# A minibinder against a metallo-beta-lactamase domain-containing protein

The target is a metallo-beta-lactamase domain-containing protein from Paenibacillus ihbetae.

Target sequence: MKVHFLGTAAAEGFPNPYCRCDACRNARSLGGKNIRTRSSVLIDGMIKVDYSADSHMQALRDGIDLGAVEHLLLTRTHYDHFQPSDLYNRVDGFAHGIDQPLHIYGNDAAVSQSISAIGPDAGDRFAFGFMHDEFERAFEPSGIKVAYDGLIVDL

Starting binder: HRLPEERAKKFAEAIEDGEIDPDAGNIAIAALALELSKRGKSIEEILESLVEFSFFLTDFYDNNYRFR

Every structure here, and every gain, loss or tie, is computed rather than measured.

## Helix 3 and the loops around target G106

The first design makes the swaps G25N, E52Y and F55N, and scores far below the starting binder, our template. In the template, binder F55 rests against target G106, F130 and M131, while the other two positions only graze the surface. Losing that ring may matter, but the variant cannot be placed reliably enough to tell.

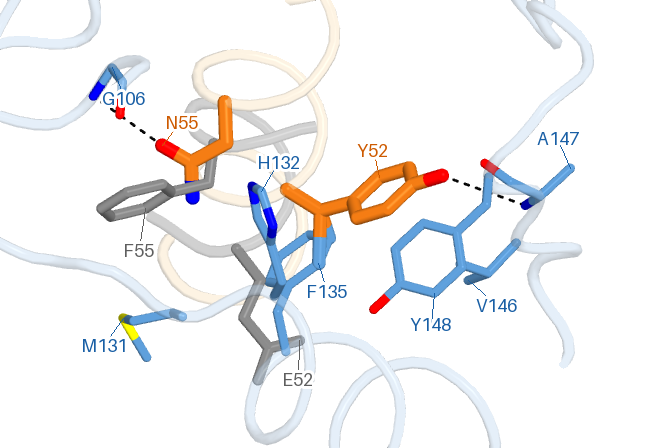
F55N and E52Y near target G106, M131 and F135, with old side chains gray, new ones orange and target residues blue. Each close-up shows one of several predicted models, with close polar atoms joined by dashes; some don't hold up in repeat predictions, and the text doesn't count them.

With P4H, F55N and Y61D, the design scores below the template. Binder N55 hydrogen-bonds to the backbone of target G106 but gives up F130, and binder D61 forms a salt bridge with target R76. Position 4 stays unengaged. The binder shifts, and its new polar bonds apparently cannot replace the aromatic packing.

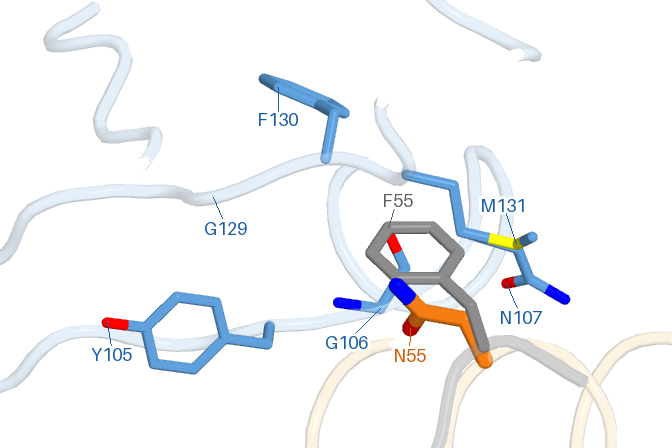
F55N beside target G106, F130 and M131.

E35Q, E48D, S54A and F55A together also score below the template. Binder A54 cannot make serine's hydrogen bond to the target L74 backbone, and binder A55 reaches only target M131. Positions 35 and 48 hardly engage, so the alanines are the likelier cause.

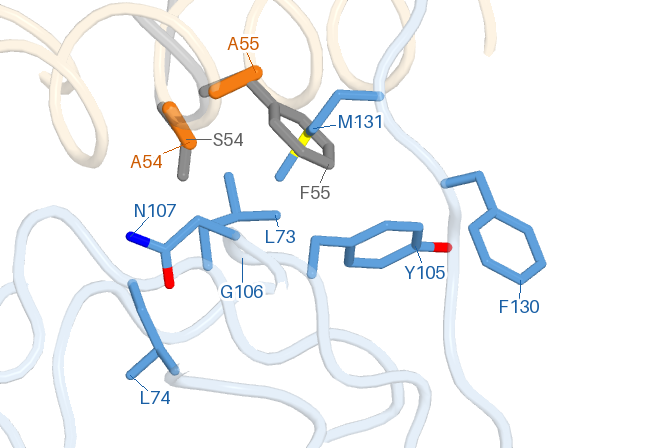
F55A and S54A near target L74, F130 and M131.

## Helices 2 and 3 against the target's strands

Combining I29D, I43V and L50M gives a score far below the template's. The variant has no dependable placement. Originally, binder I29, I43 and L50 meet target V49, M46 and L73, respectively, and I suspect the cost of burying an aspartate against valine.

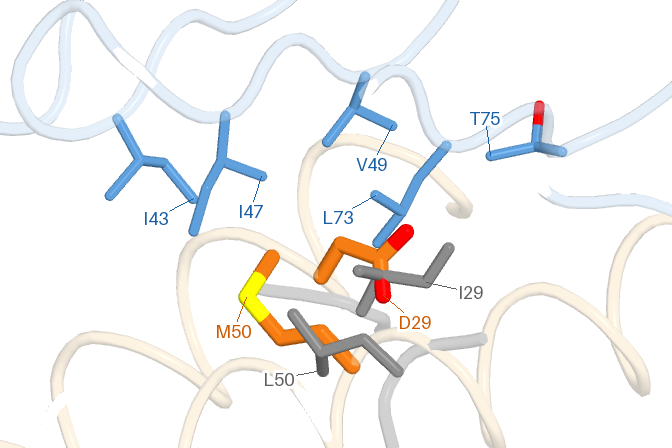
L50M and I29D near target V49 and L73.

The design carrying E19W, E48R and S54N scores below the template. Binder N54 keeps the bond to target L74 and adds contact with T75, while the other new residues find no steady partner. The cost may lie in the accompanying shift, which separates binder N26 from target S40 and the V41 backbone.

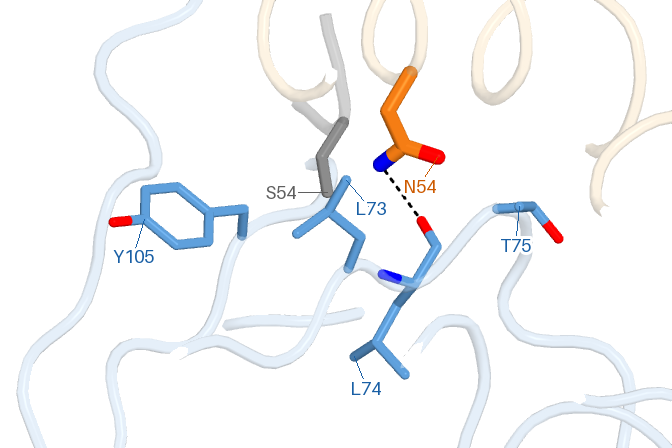
S54N beside target L73, L74 and T75.

R2P, R7K, N26Q and L34K score far below the template. Binder positions 2 and 7 both lose target E136, and binder Q26 trades a hydrogen bond with target D50 for one with H81. Binder L34 nestles among target M1, V3, V153 and L155, whereas lysine keeps only V3. A charge probably suits that greasy patch poorly, though no swap is isolated.

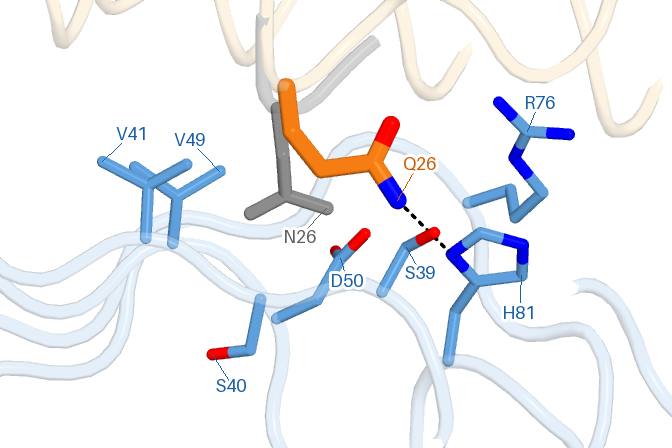
N26Q near target S39, D50 and H81, with the old binder superimposed on the new pose.

Swapping in I20V, I27F, I46L and S49E puts the score below the template's. Binder F27 leaves target I144 for F5, T8 and V41, and binder E49 loses serine's hydrogen bond to target R137. Contacts at positions 20 and 46 are unchanged. The bulky ring may be what displaces the binder.

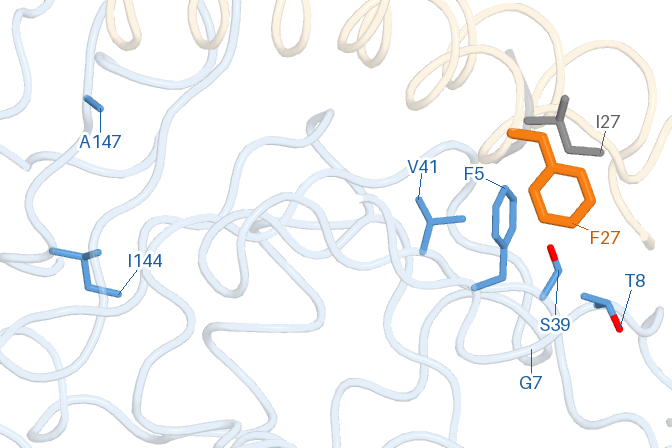
I27F among target F5, T8, V41 and I144.

F11L, E19D, I43A and E52L score about level with the template, which stays. None of the new residues touches the target steadily, so the packing of binder F11 against target F139, and of binder I43 against target M46, looks dispensable.

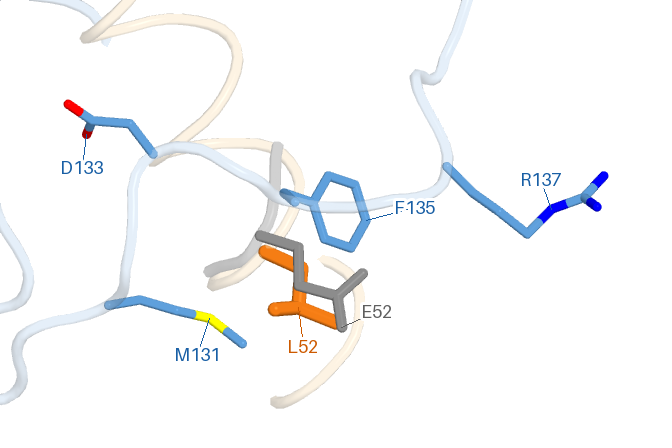
E52L near target M131, F135 and R137.

## The target's R76 loop and the interface rim

With L57V, T58N, Y61L and R68Q, the design scores above the template and replaces it. Binder V57 and L61 keep their contacts with target T75 and R76 using smaller side chains. Binder N58 exchanges hydrogen bonds to the target backbone at L74 and T75 for one at N107. As the binder resettles, its Q68 and Y65 gain backbone hydrogen bonds to target R76, and its D23 bonds to target H81. A better fit around this loop is plausible, with the credit belonging to the set.

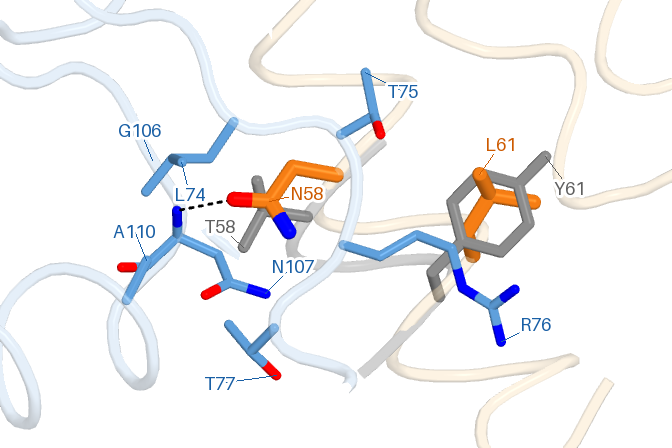
T58N and Y61L beside target T75, R76 and N107.

On this new template, K9Y, E52K and Q68P score below it. Binder P68 loses the backbone bond to target R76, binder K52 leaves target F135, and position 9 gives up a marginal contact. Proline restricts the backbone and lacks an amide hydrogen, which may unseat the tail.

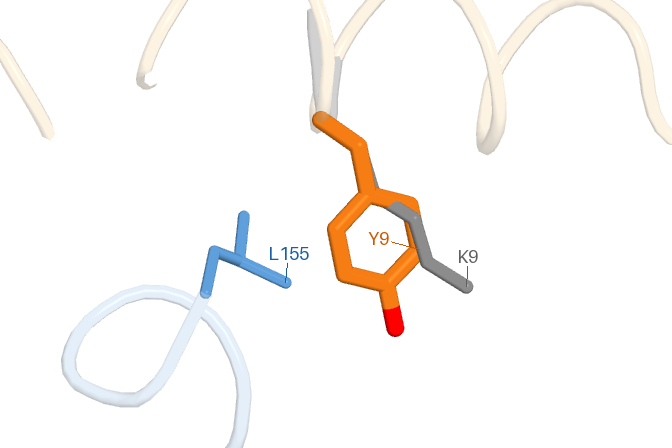
K9Y with target L155, the old binder overlaid on the new pose.

A8V, I43F, E52I and D59M yield a score far below the template's. Binder F43 settles against target M46 and I47, and binder I52 adds target F139, while V8 and M59 of the binder hardly engage. The binder also moves, breaking its contacts with target M1 through A33, Y105 through F55 and R76 through Y65. Extra rim packing may come at the expense of these.

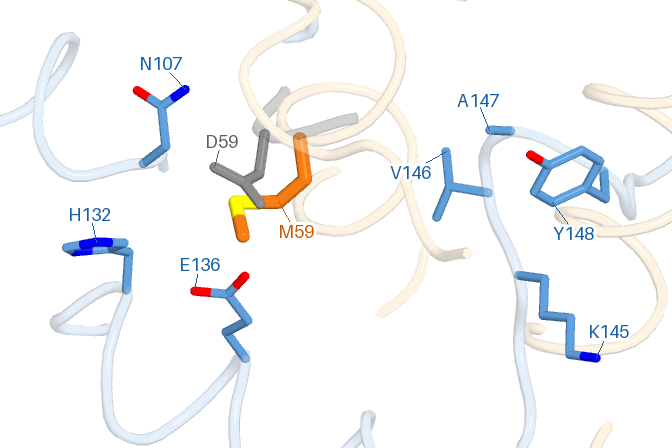
D59M with target N107, H132 and E136.

## Helix 2 and the loops around target S39 and R76

The design with N26P, S37K and I43S scores on a par with the template and is not kept. Binder P26 loses hydrogen bonds to target S39 and D50 but spreads across S39, S40, V41, V49 and D50, which may compensate. Binder K37 still meets target M1, and position 43 has little to lose.

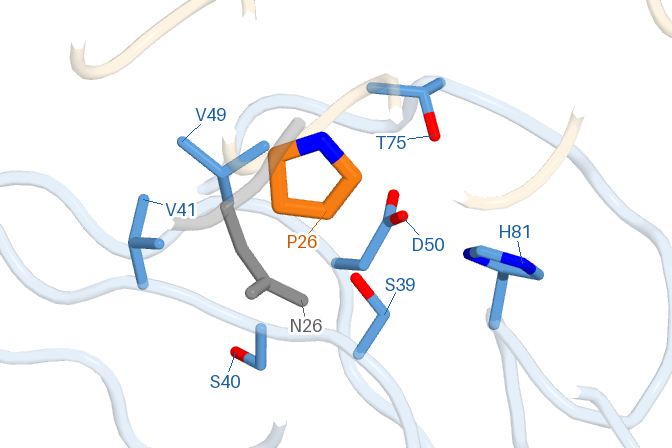
N26P among target S39, V41, V49 and D50.

K9F, L50W, N58M and L61K score far below the template. With no trustworthy placement, I can only reason from the old contacts. Tryptophan may crowd target L73, methionine cannot reproduce the hydrogen bond to target N107, and lysine brings a like charge toward target R76.

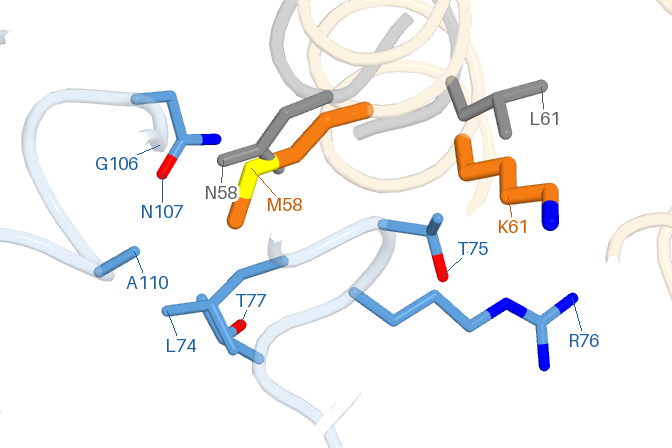
N58M and L61K near target T75, R76 and N107.

Together, P22V, I27A and I43S score above the template, and all are carried forward. Binder V22 now lies against target R76, which proline only brushes. Binder A27 still skims target F5, and binder S43 makes no steady contact. The valine is a tempting explanation, but trimming little-used hydrophobic side chains may also help.

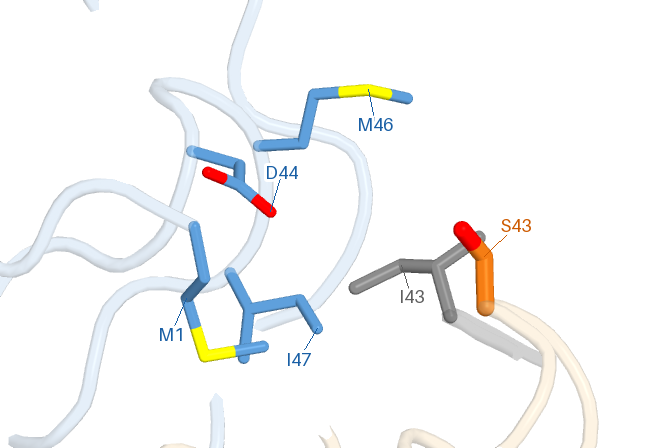
I43S near target M1, M46 and I47.

Adding E48R, F56Y, L61F and R66Y sends the score far below this new template's. Binder R48 reaches target L151, and binder F61 keeps target R76 while adding a backbone bond to H78. Neither new tyrosine engages. Elsewhere, binder V22 loses target R76 and binder D23 loses target H81, which may outweigh the gains.

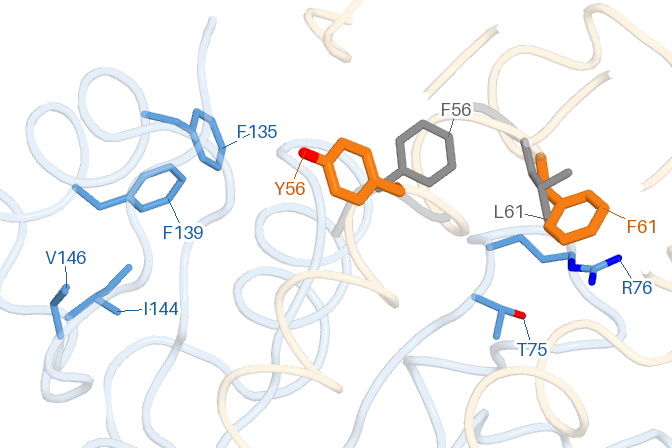
L61F and F56Y with target T75, R76 and F135.

N26P, S37K and D59N score far below the template. Binder P26 again trades hydrogen bonds for packing, and contacts at positions 37 and 59 are unchanged. The binder shifts, however: its V22 exchanges packing against target R76 for a backbone bond, and its D23 again loses target H81. Disturbing this binder loop seems the likelier cost.

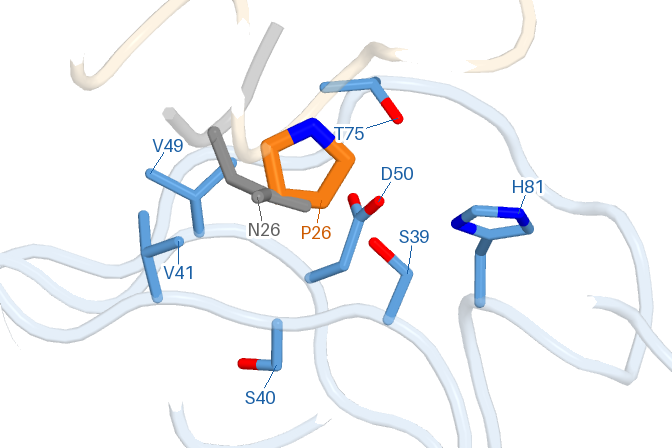
N26P with target S39, D50 and H81.

When N26P and D59N come with E52R instead, the design scores about even with the template, which is retained. Binder R52 lies along target M131 and V153, and the contacts of binder V22 and D23 survive. Proline at 26 is thus tolerated in some settings, but I cannot separate adding E52R from omitting S37K.

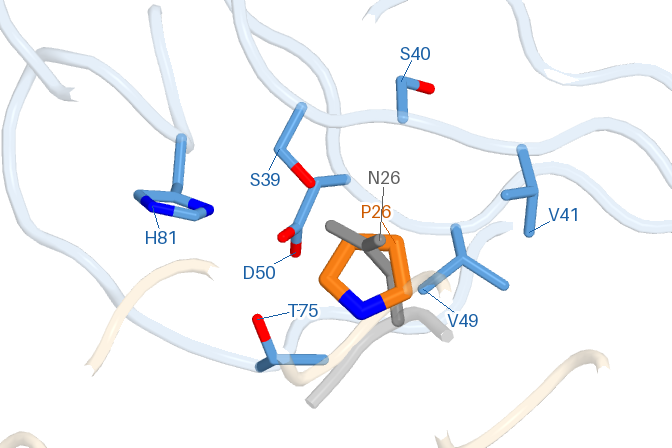
N26P beside target S40, V41 and V49.

## The whole interface

The best design carries P22V, I27A, I43S, L57V, T58N, Y61L and R68Q. It scores far above the start, and its interface is predicted with confidence.

Final binder: HRLPEERAKKFAEAIEDGEIDVDAGNAAIAALALELSKRGKSSEEILESLVEFSFFVNDFLDNNYRFQ

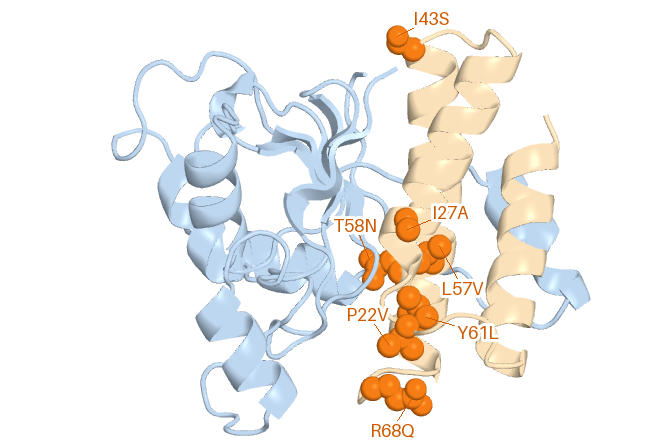
The final complex, with the target pale blue, the binder pale orange and side chains that differ from the start as orange spheres.

The predictions favor a hydrophobic face against the target's strands and adjoining loops. Binder I29 covers target V49, binder L34 covers target M1 and V3, and binder L47 and V51 cover target I47, H71 and Y105. Phenylalanine at binder 55 spans target Y105, G106, F130 and M131, and every design replacing it scores lower, though always alongside other swaps.

Around target T75 and R76, they favor modest aliphatic side chains at binder 22, 57 and 61, and a tail whose backbone can bond to that arginine. Short polar side chains complete the fit: binder D23 bonds to target R76 and H81, binder N58 to target N107, and binder D62 to target T77 and N107. Asparagine at binder 26 suits target S39 and D50, while binder 27 and 43 can be small.

Judging from these combined swaps, the predictions disfavor charges at binder 29 and 34, extra bulk at 27, 43 and 50, proline at 68, and new peripheral contacts that pull the binder away from target R76 and H81.